# A nanobody against maltose O-acetyltransferase

The surface we are covering belongs to maltose O-acetyltransferase from Streptococcus mitis. It consists of helical faces, mixing charged and hydrophobic side chains, and their neighbouring loops.

Here is the target: MISEYQKMIAGEVYRPSDPELRALAQASRQKQSAFNKEEDPLKWAEIIKDWFGSTGQNLYINPRLVVNYGVNIHLGENFYSNWNLTMLDVCPIRIGDNAMIGPNCQFLTPLHPLDPQERNSASLLLSEIISGLEEVSLSFLE

And here is our starting nanobody: QVQLVETGGGLVQPGGSLRLSCTASGFTFGDYWMTWYRQAPGKQRELVAVISRRGSTTNYTDSVRGRFTISRDNTKNMVYLQMNSLKPEDTAVYYCNVVGSDSWGQGTQVTVSS

Computed backbone of the complex, before any changes:
């Protein structure tokens, strides 16, 4: 039996009120609140590493951060983001290694599904969305 | 491949306690959020609890909140469900799973009956 979670990440019609999805969304809000209230930069990465679907060892995300679930976000090594990052990860968001994201960037899957196409050694950051001033870098891994 | 083995079920009286264990293999256990589900006869499988990769965040379905506690030990690749104040309505087969996975173990039967 296919779950509402599986429907959601596949981009199919799903029920956001499903108990599993509510529990995951509520857990994500706990993480988001903790991250955005945390004043010690040494603790920011640890909250993300406990939260996101996958990350590299070195990552730096400036608060404020807004996501739907977090568990559907997959970051490569050496991820950097300036403040006010938004990631609406109803569907999976995959960003490769060495990404440098400027302030006020948005990655939106429910309204404009982003299909992070490549999984592995090299990736292009294709989720460029301008909502203010921003900088986007492209990087490759061998 | 993902392998999940649930243990610790049994027959218990209302108000009693049980502790379920799940041993996981075939993947990097500490990289994933883990869940417990249950399925009563004739019903759909339903979420019971969820736990973050390192265990610092948990959440529960309303019917078990305050009575059940999910935990994990990443050094042993295990996830646990402590069930207290058990009710007949908790009777079900219990399954652990990985968030995003459709691979299931055999589950462990919990029966709460006087």
């Amino acid at each position: 039996m296919i779950s509402e979670y599986q429907k959601m990440i596949a981009g199919e019609v799903y029920r956001p009120s499903d108990p599993e999805l509510r529990a995951l969304a509520q857990a994500s809000r706990q993480k988001q609140s903790a991250f955005n209230k945390e004043e010690d930069p040494l603790k920011w990465a640890e909250i993300i590493k406990d939260w996101f679907g996958s990350t590299g060892q070195n990552l730096y995300i400036n608060p404020r951060l807004v996501v739907n679930y977090g568990v559907n976000i997959h970051l490569g090594e050496n991820f950097y983001s300036n403040w006010n990052l938004t990631m609406l990860d109803v569907c999976p968001i995959r960003i490769g290694d060495n990404a440098m994201i400027g302030p006020n960037c948005q990655f939106l899957t429910p309204l404009h599904p982003l299909d992070p196409q490549e999984r592995n050694s090299a990736s292009l950051l294709l989720s460029e969305i301008i909502s203010g001033l921003e900088e986007v870098s492209l990087s490759f891994l061998e | 491949q993902v392998q999940l083995v649930e243990t610790g079920g049994g027959l218990v009286q209302p108000g009693g306690s049980l502790r379920l264990s799940c041993t996981a293999s075939g993947f990097t256990f500490g990289d994933y959020w883990m869940t417990w589900y249950r399925q009563a006869p004739g019903k759909q499988r339903e979420l019971v609890a969820v736990i973050s990769r390192r265990g610092s965040t948990t959440n529960y379905t309303d019917s078990v909140r305050g009575r059940f506690t999910i935990s994990r030990d990443n050094t042993k690749n295990m996830v646990y469900l402590q069930m207290n104040s058990l009710k007949p309505e908790d009777t079900a087969v219990y399954y652990c799973n990985v968030v995003g996975s459709d691979s299931w173990g055999q589950g462990t039967q919990v029966t709460v009956s006087s």

Structures and effects on binding all come from computation, and none is measured. Numbering runs sequentially along each chain, without an antibody scheme. Every step mutates the nanobody and is compared with the incumbent, the best design so far.

## CDR2 around target Asp50 and Lys31

We begin with p.Ser52Gly and p.Thr57Ile. Ser52 hydrogen-bonds to target Asp50, while Thr57 rests on target Ala27, Gln30 and Lys31, hydrogen-bonding to the lysine. The modelled interaction gets much weaker, and we keep the starting design. No reliable pose emerges. Both hydroxyls are gone, so we cannot blame either alone.

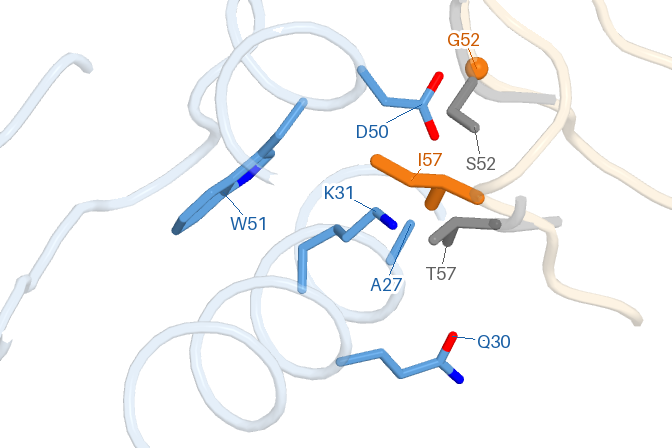
Mutations p.Ser52Gly and p.Thr57Ile near target Lys31 and Asp50, with old side chains gray, new ones orange and target residues blue. Dashes in these pictures mark polar contacts in a single prediction; the text counts only contacts that most of the models share.

Next comes p.Arg53Lys. The arginine lies against target Lys49 and Asp50 and hydrogen-bonds to the backbone from Lys49 to Phe52. This is expected to enhance affinity greatly, and it becomes the incumbent. Lysine still bonds to the backbone of target Lys49 and Phe52, and adds Gly53. A target helix ends here, and a compact ammonium group probably fits its exposed carbonyls better than arginine's broad guanidinium.

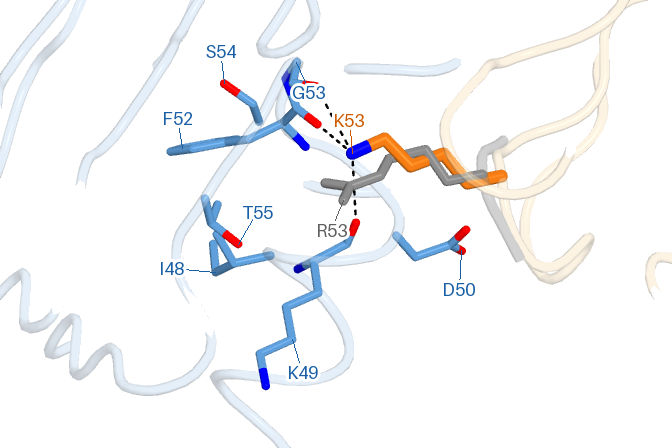
Mutation p.Arg53Lys beside target Lys49, Asp50, Phe52 and Gly53.

Now p.Lys53Tyr puts an aromatic ring in place of that backbone-binding lysine. Predicted affinity falls sharply, so lysine stays. The complex has no dependable pose, plausibly because a bulky, neutral ring cannot serve the same carbonyls.

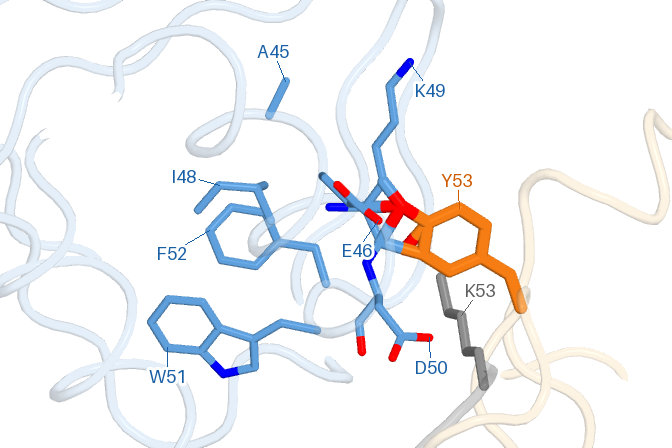
Mutation p.Lys53Tyr near target Lys49, Asp50 and Phe52.

With p.Thr57Trp, we return to the threonine that bonds to target Lys31. The modelled interaction is about as strong as before, and the incumbent stands. Tryptophan spreads over target Gln26, Ala27, Gln30 and Lys31 and bonds to Gln30 instead. That may offset backbone bonds lost by nanobody Trp33 and Asn59.

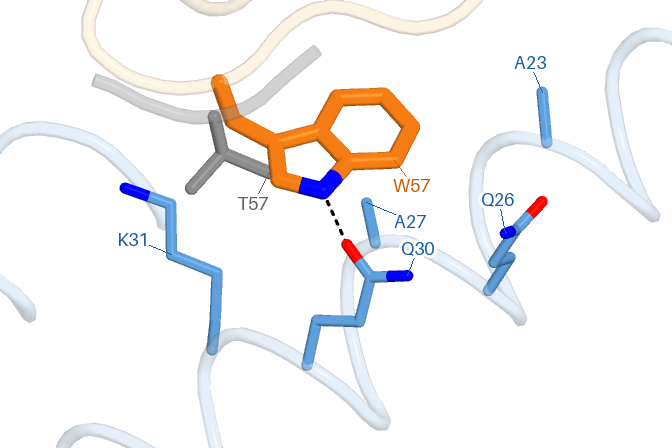
Mutation p.Thr57Trp against target Gln26, Ala27, Gln30 and Lys31.

## CDR3 and the CDR2 contacts

In CDR3, p.Gly100Pro replaces a glycine whose backbone hydrogen-bonds to target Gln6 and Glu20. We see essentially no change in predicted affinity, and keep glycine. Proline gives up those bonds but leans on target Tyr5, apparently an even trade.

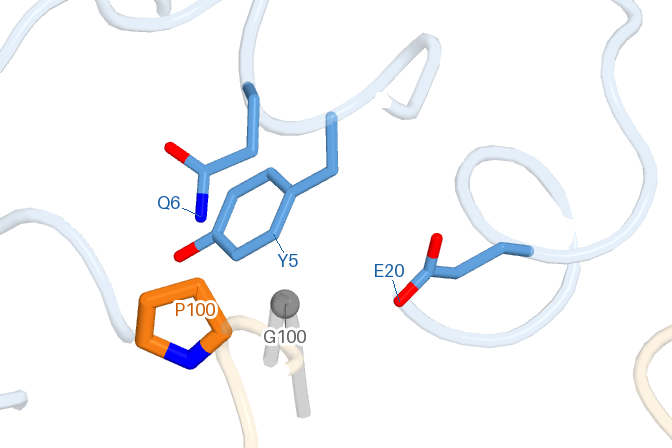
Mutation p.Gly100Pro near target Tyr5, Gln6 and Glu20.

Back in CDR2, p.Thr57Asp replaces the threonine lying on target Ala27, Gln30 and Lys31. This is expected to reduce affinity severely, and we discard it. Aspartate forms a salt bridge with target Lys31, but loses the other packing and sits near target Asp50. Repulsion and poorer coverage probably outweigh the bridge.

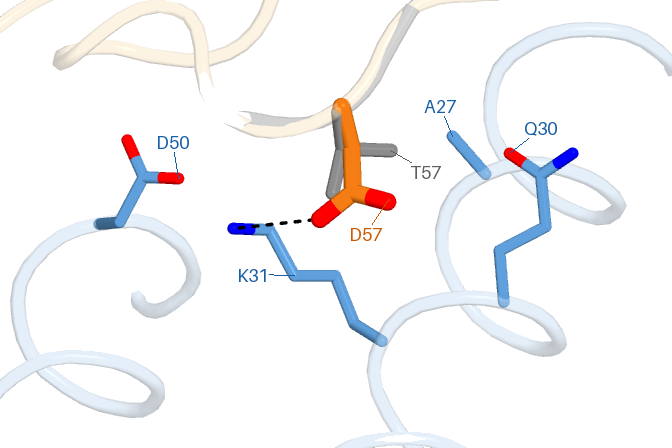
Mutation p.Thr57Asp with target Ala27, Gln30, Lys31 and Asp50.

Then p.Asp102Asn neutralizes a CDR3 residue that only grazes target Met1 and Ile2. Computed binding holds steady, as does the incumbent. Asparagine just brushes target Met1 and Gln6, so removing the charge alone seems to accomplish little.

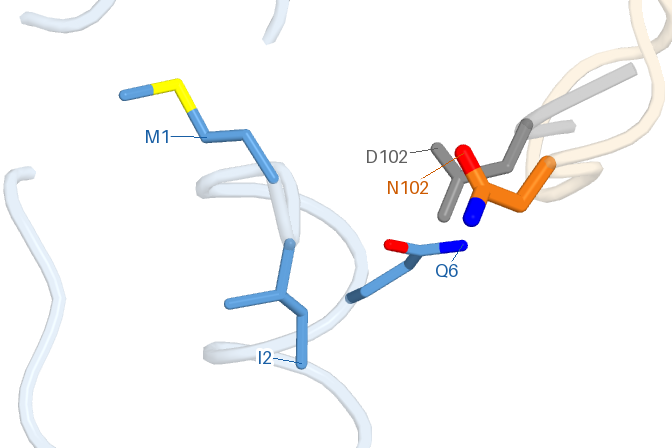
Mutation p.Asp102Asn near target Met1, Ile2 and Gln6.

What about p.Lys53Gln, at the lysine bonded to the backbone of target Lys49, Phe52 and Gly53? The modelled interaction weakens drastically, and lysine remains. No trustworthy pose is found. Glutamine can donate hydrogen bonds, so the site likely also needs the reach or positive charge that lysine and arginine share.

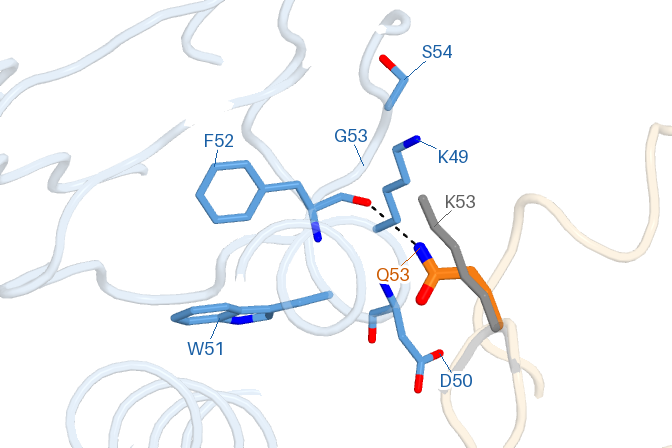
Mutation p.Lys53Gln near target Lys49, Phe52 and Gly53.

## CDR2 along the helices, and CDR3 near the N-terminus

This step pairs p.Arg54Gln with p.Thr58Ile. Arg54 lies on target Asp50 and bonds to it through its own backbone, while Thr58's backbone bonds to target Gln30. Together they are expected to reduce affinity, so neither is kept. Gln54 preserves the Asp50 contacts, but Ile58 hardly reaches Gln30, and nanobody Asn59 loses its bond to target Gln26. Those losses may matter, as may the missing charge.

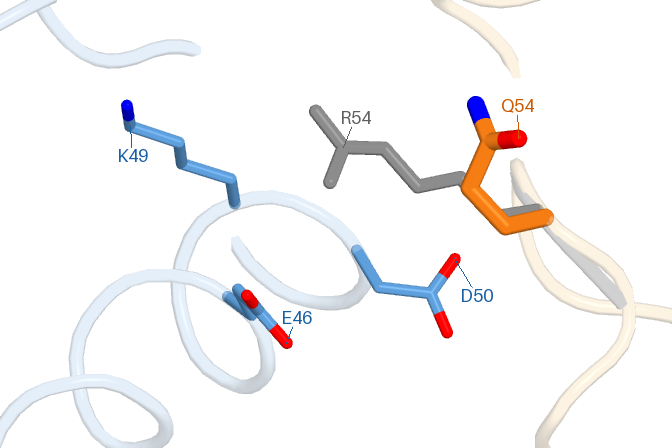
Mutation p.Arg54Gln near target Glu46, Lys49 and Asp50.

Consider p.Val50Pro with p.Asn59Asp. Val50 skims target Ala23 and Leu24, and Asn59 hydrogen-bonds to target Gln26 and the Ala23 backbone. A large drop in predicted affinity leaves the incumbent in place. Both new residues make only glancing contact. Aspartate lacks asparagine's donor group, and proline may distort the nanobody's strand; either could contribute.

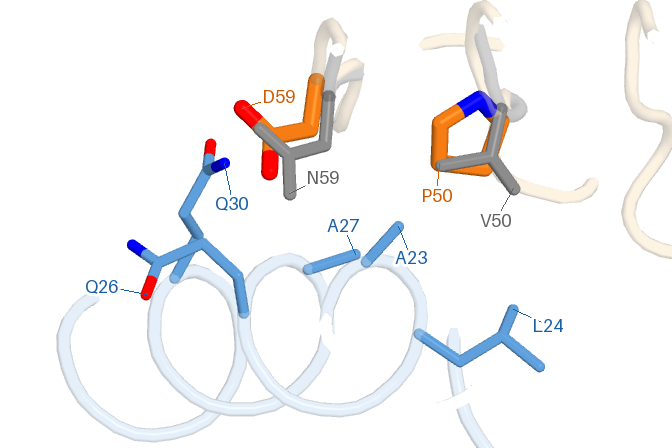
Mutations p.Val50Pro and p.Asn59Asp facing target Ala23, Leu24 and Gln26.

With p.Asp102His, we revisit the aspartate at the fringe of target Met1 and Ile2. Here the modelled interaction gets weaker, and aspartate stays. Histidine settles against target Gln6 instead, a contact that does not readily explain the decline.

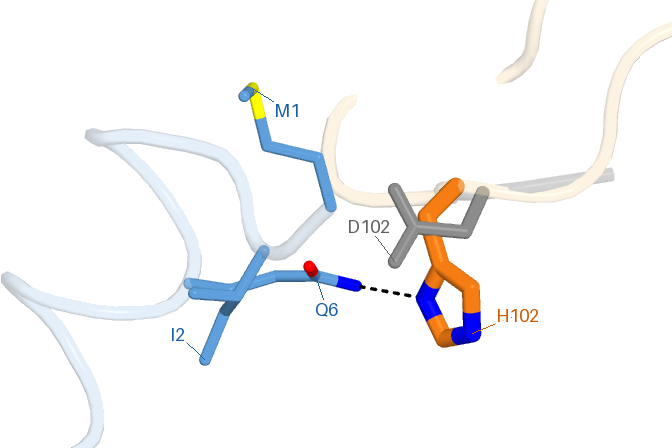
Mutation p.Asp102His near target Met1, Ile2 and Gln6.

Now take p.Ser56Glu with p.Asn59Val. Ser56 hydrogen-bonds to target Lys31 and Asp50, and Asn59 to target Ala23 and Gln26. The pair is expected to enhance affinity substantially, giving us a new incumbent. Glu56 forms a salt bridge with target Lys31, despite lying against the like-charged Asp50. Val59 covers target Ala23, Gln26 and Ala27, where the alanines plausibly suit a hydrophobic partner. We cannot divide the credit between the mutations.

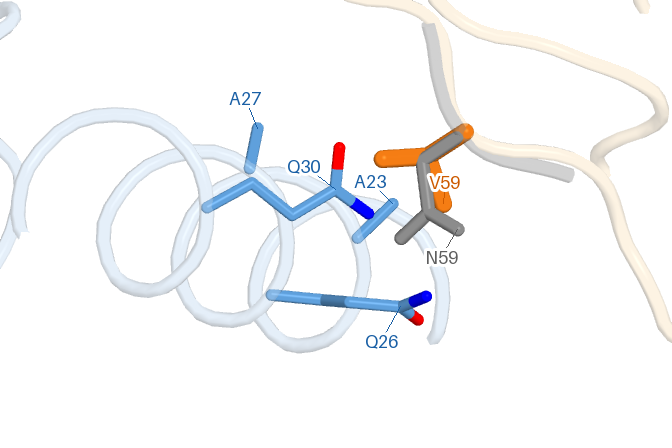
Mutation p.Asn59Val against target Ala23, Gln26 and Ala27.

Next, p.Arg54Ser shortens an arginine that, in this incumbent, forms a salt bridge with target Glu46 and lies along target Lys49 and Asp50. Predicted affinity declines, so we retain arginine. Serine hydrogen-bonds to Asp50, but the Glu46 bridge disappears, as does the one between nanobody Glu56 and target Lys31. A long, positive side chain probably helps organize this acidic neighbourhood.

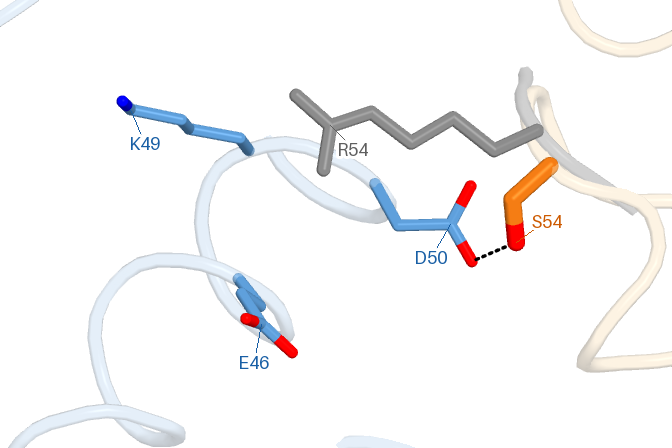
Mutation p.Arg54Ser beside target Glu46, Lys49 and Asp50.

## CDR3, CDR1 and their target partners

We combine p.Val99Ser with p.Asp102Met. Val99 touches target Leu24, while Asp102 now rests on target Met1 and bonds to its backbone. The modelled interaction becomes far weaker, and both are dropped. Ser99 contacts target Tyr5 and bonds to Glu20, while Met102 scarcely meets target Gln6. Nanobody Trp33 also leaves Leu24, so uncovering that leucine may be part of the cost.

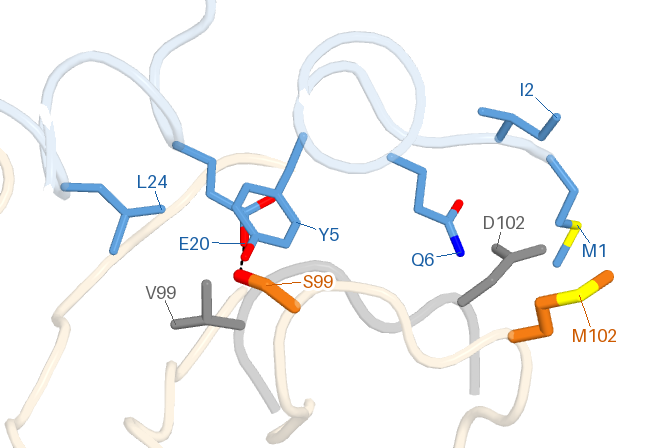
Mutations p.Val99Ser and p.Asp102Met near target Met1, Tyr5, Gln6, Glu20 and Leu24.

Then p.Asp102Leu alone replaces that aspartate on target Met1. This is expected to enhance affinity, and we carry it forward. Leucine nestles against target Met1, Ile2 and Ser3. Its branched, greasy shape likely suits this terminus, which asparagine, histidine and methionine do not cover in their respective designs.

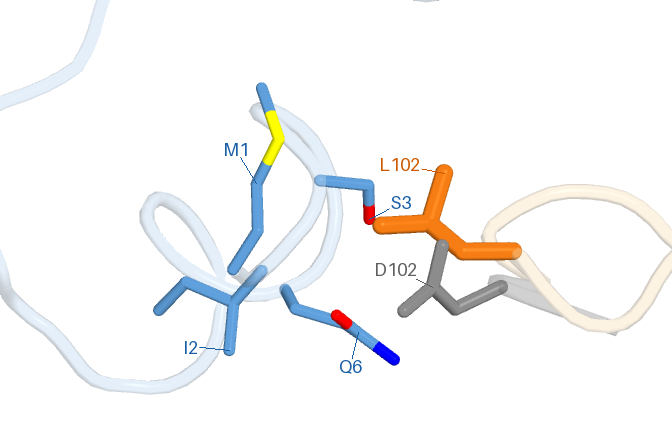
Mutation p.Asp102Leu against target Met1, Ile2 and Ser3.

We pair p.Trp33Val with p.Lys53Leu. In CDR1, Trp33 contacts target Leu24, Ala27, Trp51 and Val71 and bonds to the Trp51 backbone; Lys53 holds the helix end. Predicted affinity drops steeply, and the incumbent survives. The pose shifts, with Val33 barely reaching target Leu24 and Val71. Leu53 keeps its Asp50 contacts, but its side chain cannot hydrogen-bond. Both losses probably hurt, though this step cannot separate them.

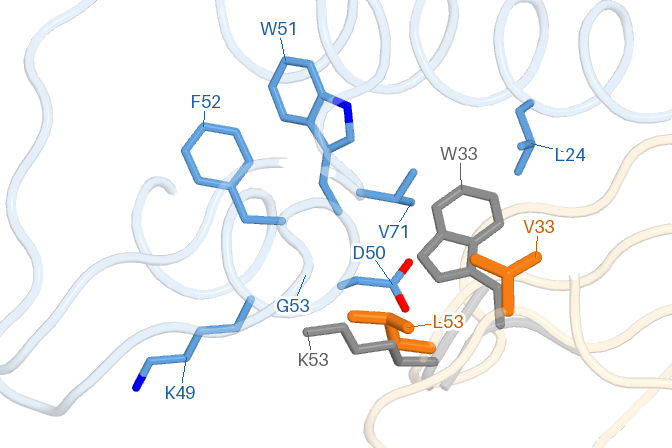
Mutations p.Trp33Val and p.Lys53Leu near target Leu24, Lys49, Trp51, Phe52 and Val71.

## The whole interface

The best design carries p.Arg53Lys, p.Ser56Glu, p.Asn59Val and p.Asp102Leu. It has a confidently modelled interface and is predicted to bind much more strongly than the start.

Its sequence is: QVQLVETGGGLVQPGGSLRLSCTASGFTFGDYWMTWYRQAPGKQRELVAVISKRGETTVYTDSVRGRFTISRDNTKNMVYLQMNSLKPEDTAVYYCNVVGSLSWGQGTQVTVSS

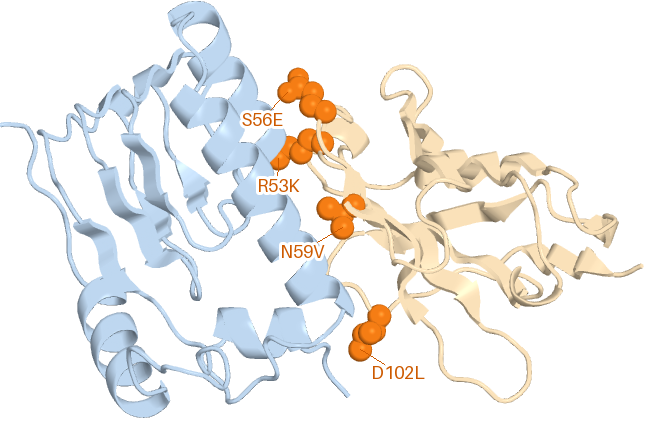
The final complex, with the target pale blue, the nanobody pale orange and side chains that differ from the start as orange spheres.

So what does this target want? Most clearly, the predictions favor lysine at nanobody position 53, reaching the backbone of target Lys49, Phe52 and Gly53. Around it they favor Arg54 facing target Glu46, and Glu56 facing target Lys31 in combination with Val59 on the target's alanines. Leucine at 102 suits the target's N-terminus. Nanobody Trp33 and Val99 on target Leu24, and Ser52 bonded to target Asp50, look worth keeping, although none is tested alone.

Nanobody position 57 tolerates tryptophan and position 100 proline, without predicted gain. The predictions argue against neutral residues at 53, losing the arginine at 54, aspartate at 57 and histidine at 102.